The target was the EC29 protein from Colletotrichum.

Target sequence: MLSHTLFPLAAAVAAMIQPALGLPQPQNTNIVCSIEDRTWTATMTGACQTSGGPAMTCDLNTDLKKLVVKQETMTSALNNGNNQFGCTGYQSWQCCSS

Starting nanobody, numbered sequentially along the chain: QVQLVESGGGLVQAGGSLRLSCAASGSTFPIFRMGWYRQAPGKQRELVAAINVFGEIVYADSVKGRFTLSRDNAKNTVYLQMNSLKPEDTAVYYCNVVAFDEYWGQGTQVTVSS

Folding the sequences together gives this model.
């Protein structure tokens, strides 16, 4: 089992207040995000593809529950015979307060 | 097999600077993430800074504004510029590389005297 490593990042992103006709205007000057990442492994036939990877999600029981950015890439070992490849994927995503 | 060569540690007075480097060699796979962790005596190893394949950089809150991580892709090398050093930065600093597998350096001691 490969270790999952979380990037400890707190970034404040000032959200612009936009006036809305006839609606209350929320003020949100700070968005806090954490960058999450992990590796995952699988054996795949034909080629290594990111579609086989686990879903990138945020913990809905925290303040950082909004999934904002998803990125993924892969590398492969040589063909082991029968057109099968050992694959390692790397995922990075952001979980944000808003 | 990936091999990591760490350098740049040592003894420095508080307020001083050091630059750590870590060169990765022997990888036949793309590198997904490179960075630095540190461990002080009696404490857990903690992330200091890392850069991933997408160009995202993360810093520990305790080092933001003082430490700068950079990468030379042609050399598969990361550098940690450590400025305004404090005694609490004293630790063994470990290079970490995530590729097909995960790799750790042997560690380099950084000692900041008051």
């Amino acid at each position: 089992m490969l270790s999952h490593t979380l990037f400890p990042l707190a970034a404040a992103v000032a959200a612009m207040i936009q006036p809305a006709l006839g609606l209350p205007q929320p003020q949100n000057t700070n968005i806090v995000c954490s960058i999450e990442d992990r590796t995952w492994t699988a054996t795949m036939t034909g080629a290594c593809q990111t579609s086989g990877g686990p879903a990138m999600t945020c913990d809905l029981n925290t303040d950082l529950k909004k999934l904002v950015v998803k990125q993924e890439t892969m590398t492969s070992a040589l063909n082991n015979g029968n057109n099968q490849f050992g694959c390692t994927g790397y995922q990075s995503w952001q979980c944000c307060s808003s | 097999q990936v091999q990591l060569v760490e350098s740049g540690g040592g003894l420095v007075q508080a307020g001083g600077s050091l630059r750590l480097s870590c060169a990765a060699s022997g990888s036949t796979f793309p590198i997904f993430r490179m960075g630095w962790y540190r461990q002080a005596p009696g404490k857990q190893r903690e992330l200091v800074a890392a850069i991933n394949v997408f160009g995202e950089i993360v810093y520990a809150d305790s080092v933001k504004g003082r430490f700068t991580l950079s990468r030379d892709n042609a050399k598969n090398t990361v550098y940690l510029q450590m400025n305004s050093l404090k005694p609490e930065d004293t630790a063994v600093y470990y290079c970490n590389v995530v590729a097909f597998d995960e790799y750790w350096g042997q560690g380099t001691q950084v000692t900041v005297s008051s």

All structures and binding effects described here were predicted by computer, not measured.

The first mutant combined Phe29Ser and Phe54Lys. The binder's Phe29, in CDR1, had rested on the target's Thr75, Ser76 and Ala77, and Phe54, in CDR2, on Gln71, Glu72, Thr73, Tyr90 and Ser92. With these mutations, the binder was predicted to grip far worse, leaving the starting design as the current lead. No reliable pose emerged, plausibly because neither replacement offered a broad, flat ring.

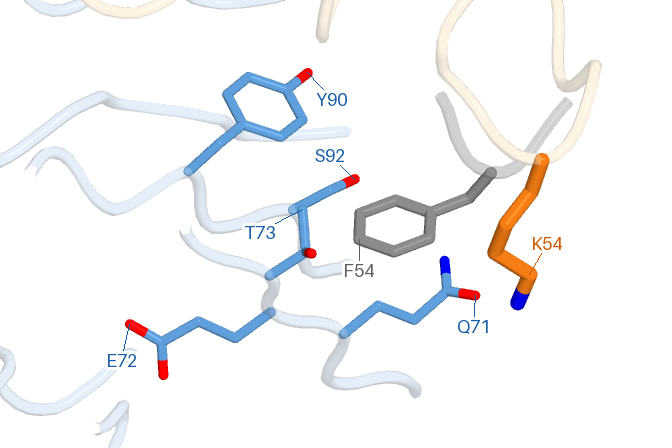
Phe54Lys overlaid on the starting pose near Gln71, Thr73 and Tyr90, with the old side chain gray, the new one orange and target residues blue. Only one of the repeated predictions is pictured each time, with dashes for its possible hydrogen bonds; the text follows the consensus of the predictions, so the two can differ.

Arg33Lys came with Ala99Gln. Arg33, in CDR1, had touched the target's Phe7 and formed a salt bridge with Asp37, while Ala99, in CDR3, grazed Thr88. Under these mutations, predicted affinity held about steady, and the current lead stayed. Lys33 left Phe7 but kept the salt bridge, and Gln99 found no stable partner, suggesting that either positive side chain could serve Asp37.

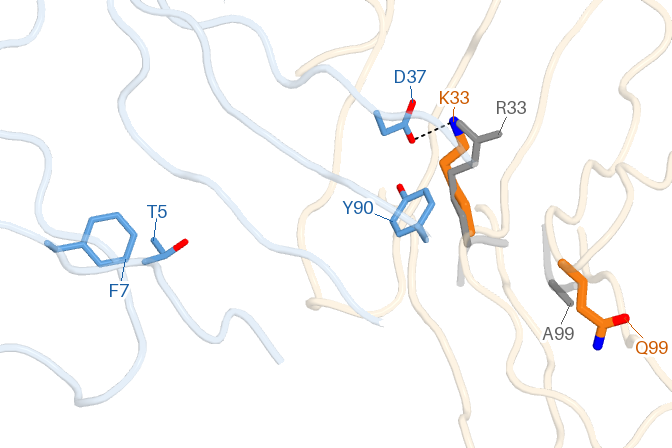
Arg33Lys and Ala99Gln with target Phe7, Asp37 and Tyr90.

Phe32Pro and Phe54Leu altered both rings touching the target's Tyr90; Phe32, in CDR1, had also covered Thr73, Met74 and Thr75. After these mutations, the modelled binder held far more loosely and was set aside. Its placement was uncertain, perhaps because two smaller side chains could not cover the same strand surface.

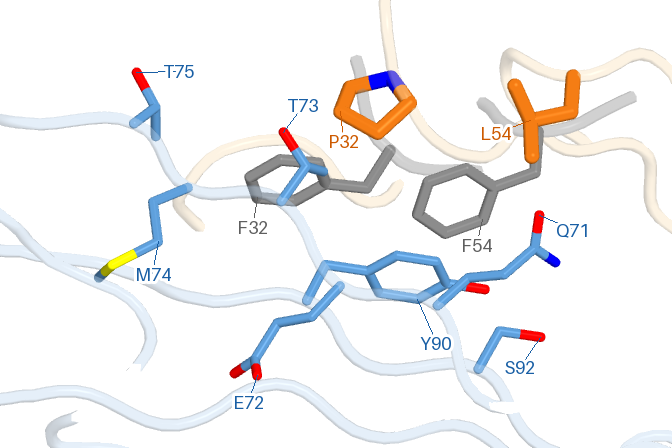
Phe32Pro and Phe54Leu overlaid on the starting pose near target Thr73, Thr75 and Tyr90.

Val53Met and Glu56Tyr both lay in CDR2. Val53 had leaned on the target's Tyr90, and Glu56 had touched Ile35 and hydrogen-bonded to Gln71 and Ser92. Checked in silico, the pair looked like a downgrade and was dropped. In a shifted pose, Met53 added Thr73, while Tyr56 kept a bond to Gln71 and reached Val69 but lost Ile35 and Ser92. The extra bulk may have displaced the loop.

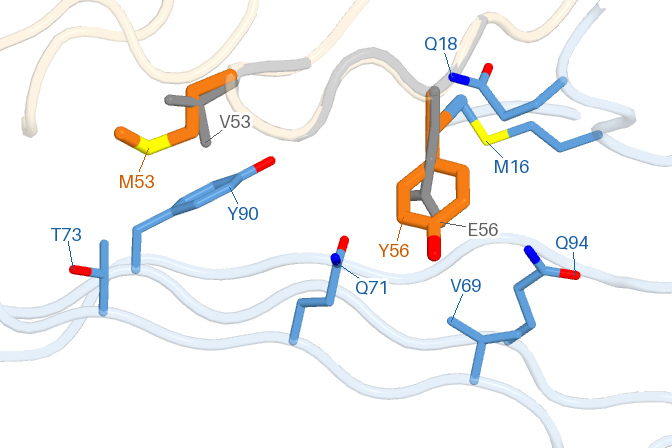
Glu56Tyr and Val53Met near target Val69, Gln71 and Tyr90, with the old binder overlaid on the new pose.

Phe54Val and Glu56Thr shortened both binder residues touching the target's Gln71 and Ser92. With them, the computed grip was far worse, so the current lead remained. The model could not settle on a pose; valine was probably too short to replace the ring.

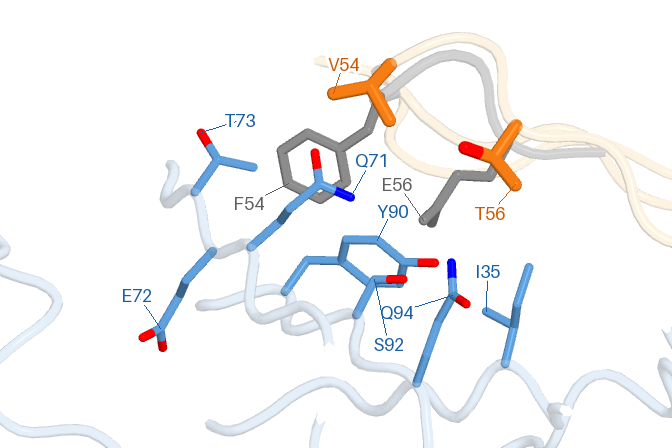
Phe54Val and Glu56Thr overlaid on the starting pose near target Ile35, Gln71 and Ser92.

Phe54His changed the ring beside the target's Tyr90, and Val98His replaced a CDR3 residue that only brushed Thr39. Under this pair, predicted affinity fell steeply, and neither was kept. No dependable pose was found. Histidine is aromatic, but may have been too polar for either site.

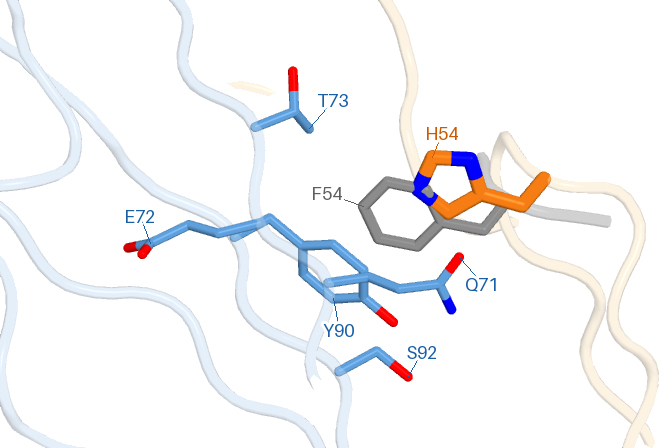
Phe54His overlaid on the starting pose near target Gln71, Thr73 and Tyr90.

Phe32Tyr and Phe54Leu returned to the rings sharing the target's Thr73 and Tyr90. After these mutations, the binder was expected to bind far more loosely, and the current lead stood. Without a trustworthy pose, the effect of the added hydroxyl at 32 could not be separated from the loss of the ring at 54.

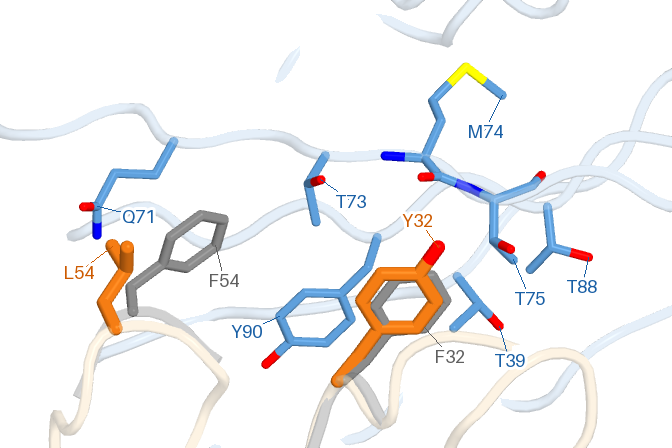
Phe32Tyr and Phe54Leu overlaid on the starting pose near target Thr73, Thr75 and Tyr90.

Val58Leu accompanied Phe100Asp. Val58, in CDR2, had touched the target's Phe7 and Ile35. Phe100, in CDR3, had lain against Thr75, Ser76, Ala77, Gly86 and Thr88, with a backbone hydrogen bond to Thr88. Checked in silico, this looked like a downgrade and was discarded. Leu58 kept only Ile35, and Asp100 made no lasting contact, perhaps because a carboxylate preferred water to that uncharged patch.

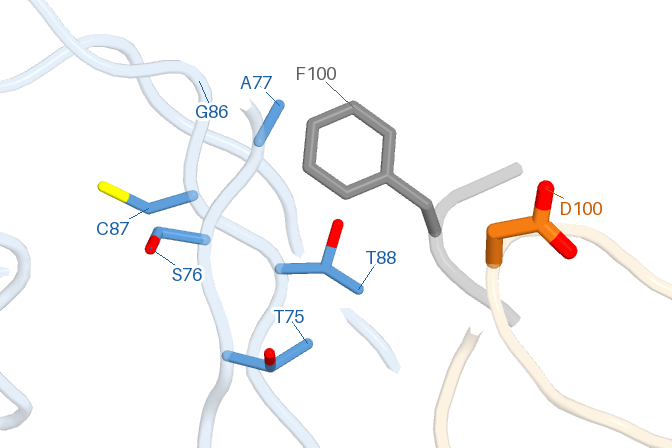
Phe100Asp with target Thr75, Ser76, Ala77 and Thr88.

Phe32Asp replaced the ring over the target's Thr73 to Thr75 and Tyr90, while Glu102Gln changed a CDR3 residue that skimmed Ser3. With both, the binder was predicted to grip far worse and was not retained. No credible pose formed. Since Glu102 had contributed little contact, exchanging a ring for a charge at 32 seemed the likelier cause.

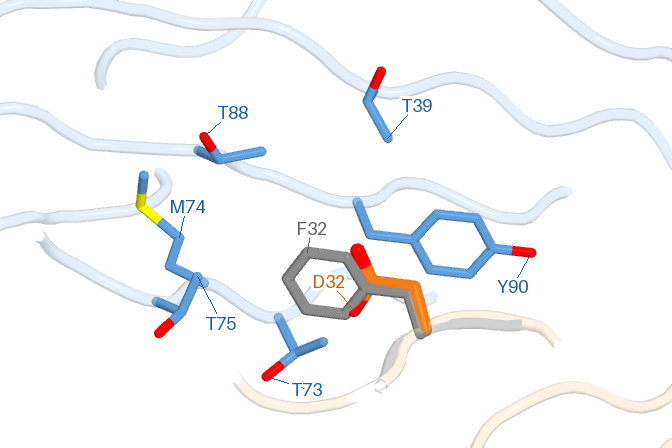
Phe32Asp overlaid on the starting pose near target Thr73, Thr75 and Tyr90.

Phe29Tyr modified the ring beside the target's Thr75 to Ala77, and Phe54Gln the ring spanning Gln71 to Thr73. Under these mutations, computed affinity dropped sharply, leaving the current lead in place. The pose was unresolved, but flexible, polar glutamine was plausibly a poor substitute for a flat hydrophobic face.

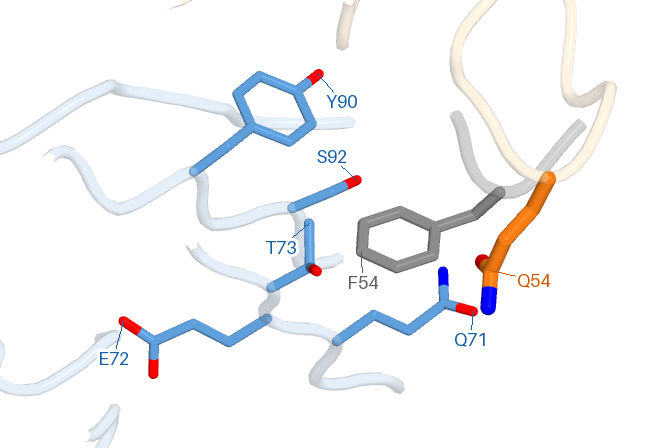
Phe54Gln overlaid on the starting pose near target Gln71, Thr73 and Tyr90.

Ala50Glu changed a CDR2 residue in faint contact with the target's Phe7, and Phe54His again changed the ring against Tyr90. After this pair, predicted binding was far looser, and the mutant was dropped. It too lacked a reliable pose. Two different partners with the same result cast suspicion on His54.

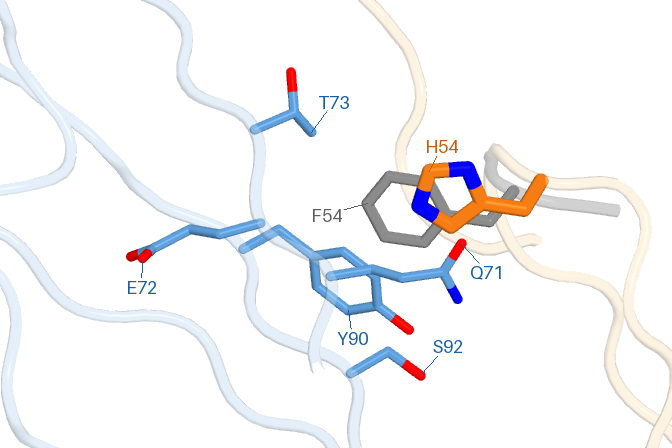
Phe54His overlaid on the starting pose near target Glu72, Tyr90 and Ser92.

Val98Leu and Phe100Ile both altered CDR3, where Val98 had grazed the target's Thr39 and Phe100 had stretched from Thr75 to Thr88. Checked in silico, the pair looked like an upgrade and became the current lead. Leu98 settled against Thr39 and Tyr90, and the binder's Phe32 gained Thr39 but lost Met74, while Ile100 kept only Thr75. Leucine's longer reach may have filled space beside Tyr90, although the two mutations were not separated.

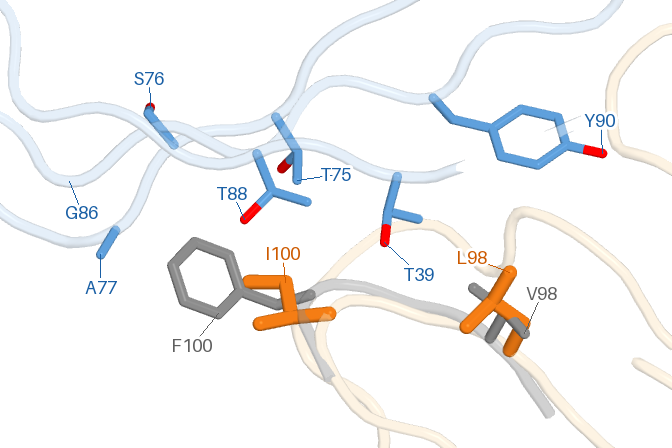
Phe100Ile and Val98Leu with target Thr39, Thr75, Thr88 and Tyr90.

Pro30Leu and Glu56Val were made on that design. Pro30, in CDR1, had rested on the target's Thr75, and Glu56 had touched Ile35 and bonded to Gln71 and Ser92. With these mutations, the binder was predicted to grip better, and both joined the current lead. The pose shifted, and Leu30 made a backbone hydrogen bond to Thr75, possibly helped by the backbone NH that proline lacks. Val56 gave up the hydrogen bonds but kept Ile35, a suitable hydrophobic partner. Either mutation could have driven the gain.

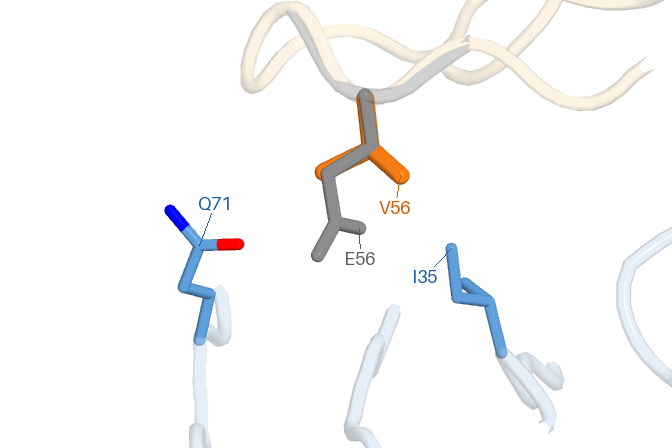
Glu56Val near target Ile35 and Gln71, with the old binder overlaid on the new pose.

Val58Leu was paired with the reversion Leu98Val. Val58 now touched the target's Leu21, Gln25 and Ile35, and Leu98 touched Thr39 and Tyr90. Under these mutations, predicted affinity went down, so the current lead held. Leu58 traded Leu21 and Gln25 for Leu9, and Val98 merely brushed Thr39, suggesting that valine was too short there.

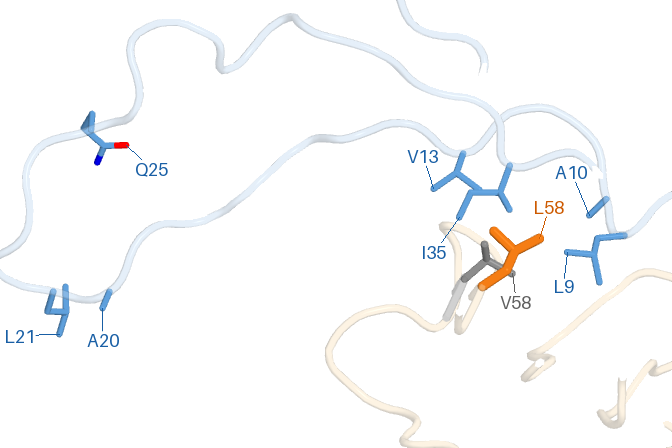
Val58Leu with target Leu9, Leu21, Gln25 and Ile35.

Arg33Leu removed the charge paired with the target's Asp37, and Phe54Tyr added a hydroxyl to the ring by Gln71 and Tyr90. After both, the modelled binder held far more loosely and was set aside. No convincing pose appeared; the missing salt bridge, a crowded hydroxyl or both could have been responsible.

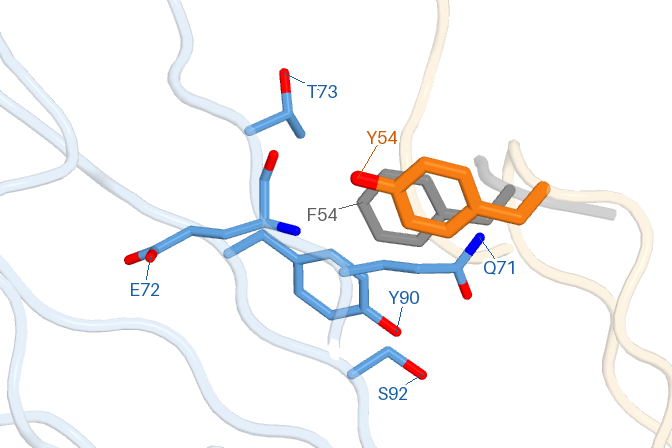
Phe54Tyr overlaid on the earlier pose near target Gln71, Tyr90 and Ser92.

Phe29Met replaced a ring that now touched only the target's Ser76, and Phe54Leu the ring covering Gln71 to Thr73, Tyr90 and Ser92. Checked in silico, this looked like a large downgrade and was not kept. Met29 had no steady partner, and Leu54 retained only Gln71 and Tyr90, suggesting that hydrophobicity without the ring's breadth was insufficient.

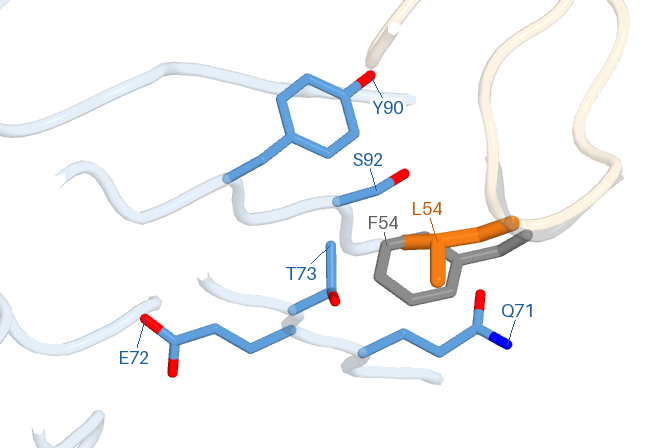
Phe54Leu with target Gln71, Glu72, Thr73, Tyr90 and Ser92.

Ile57Thr changed a CDR2 residue that skimmed the target's Gln25, and Leu98Val again shortened the residue against Thr39 and Tyr90. With this pair, the computed grip was far worse, and the current lead remained. In a shifted pose, Thr57 grazed Gln94 and Val98 lost stable contact. That again pointed to leucine at 98, though the contacts did not explain the size of the drop.

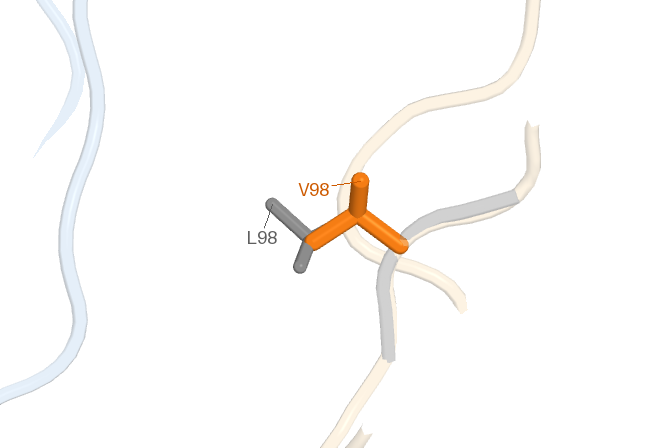
Leu98Val, with the old binder overlaid on the new pose and no target residue close enough to draw.

Phe32Pro came with Glu102Thr. Phe32 had covered the target's Thr39, Thr73, Thr75, Thr88 and Tyr90, whereas Glu102 had no regular partner. Under these mutations, predicted affinity fell steeply, and neither was kept. Pro32 retained only Tyr90, Thr102 stayed unengaged, and the binder's Val56 and Val58 both lost Ile35. The ring at 32 therefore probably helped position the wider interface.

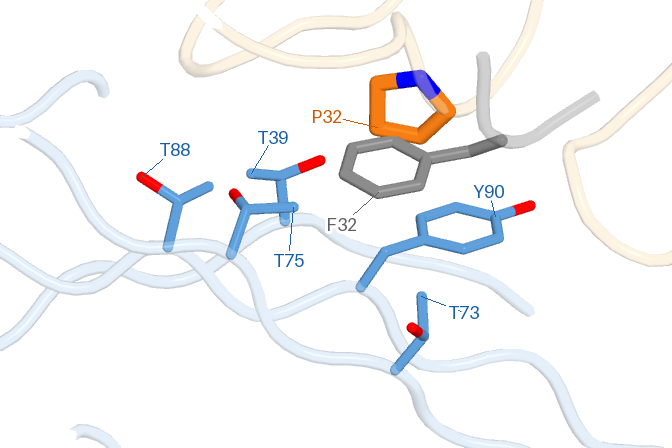
Phe32Pro with target Thr39, Thr73, Thr75, Thr88 and Tyr90.

The best design carried Pro30Leu, Glu56Val, Val98Leu and Phe100Ile. It was predicted to bind far better than the start, with a confidently modelled interface.

Final sequence: QVQLVESGGGLVQAGGSLRLSCAASGSTFLIFRMGWYRQAPGKQRELVAAINVFGVIVYADSVKGRFTLSRDNAKNTVYLQMNSLKPEDTAVYYCNVLAIDEYWGQGTQVTVSS

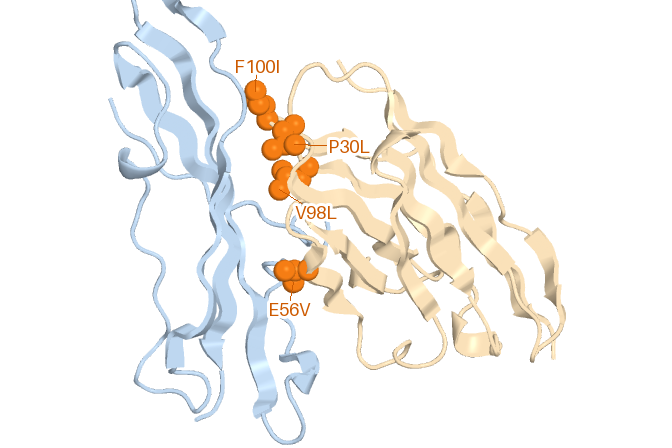
The final complex, with the target pale blue, the binder pale orange and the mutated side chains as orange spheres.

The predictions favored a binder that covered the target's strands around Tyr90 and Thr73 with Phe32 and Phe54, supported by Val53 and by hydrogen bonds from Asn52 to Tyr90 and Ser92. Every mutant replacing either ring fared far worse, although each carried two mutations. They also favored leucine at 98 to reach Thr39 and Tyr90, a positive side chain at 33 for Asp37, compact valines at 56 and 58 against Ile35, and, near Thr75, a backbone hydrogen bond from Leu30 and a hydrophobic residue at 100. With the same caution about paired mutations, they argued against smaller or more polar residues at 32 and 54, extra bulk at 53, 56 and 58, returning 98 to valine, and a negative charge at 100.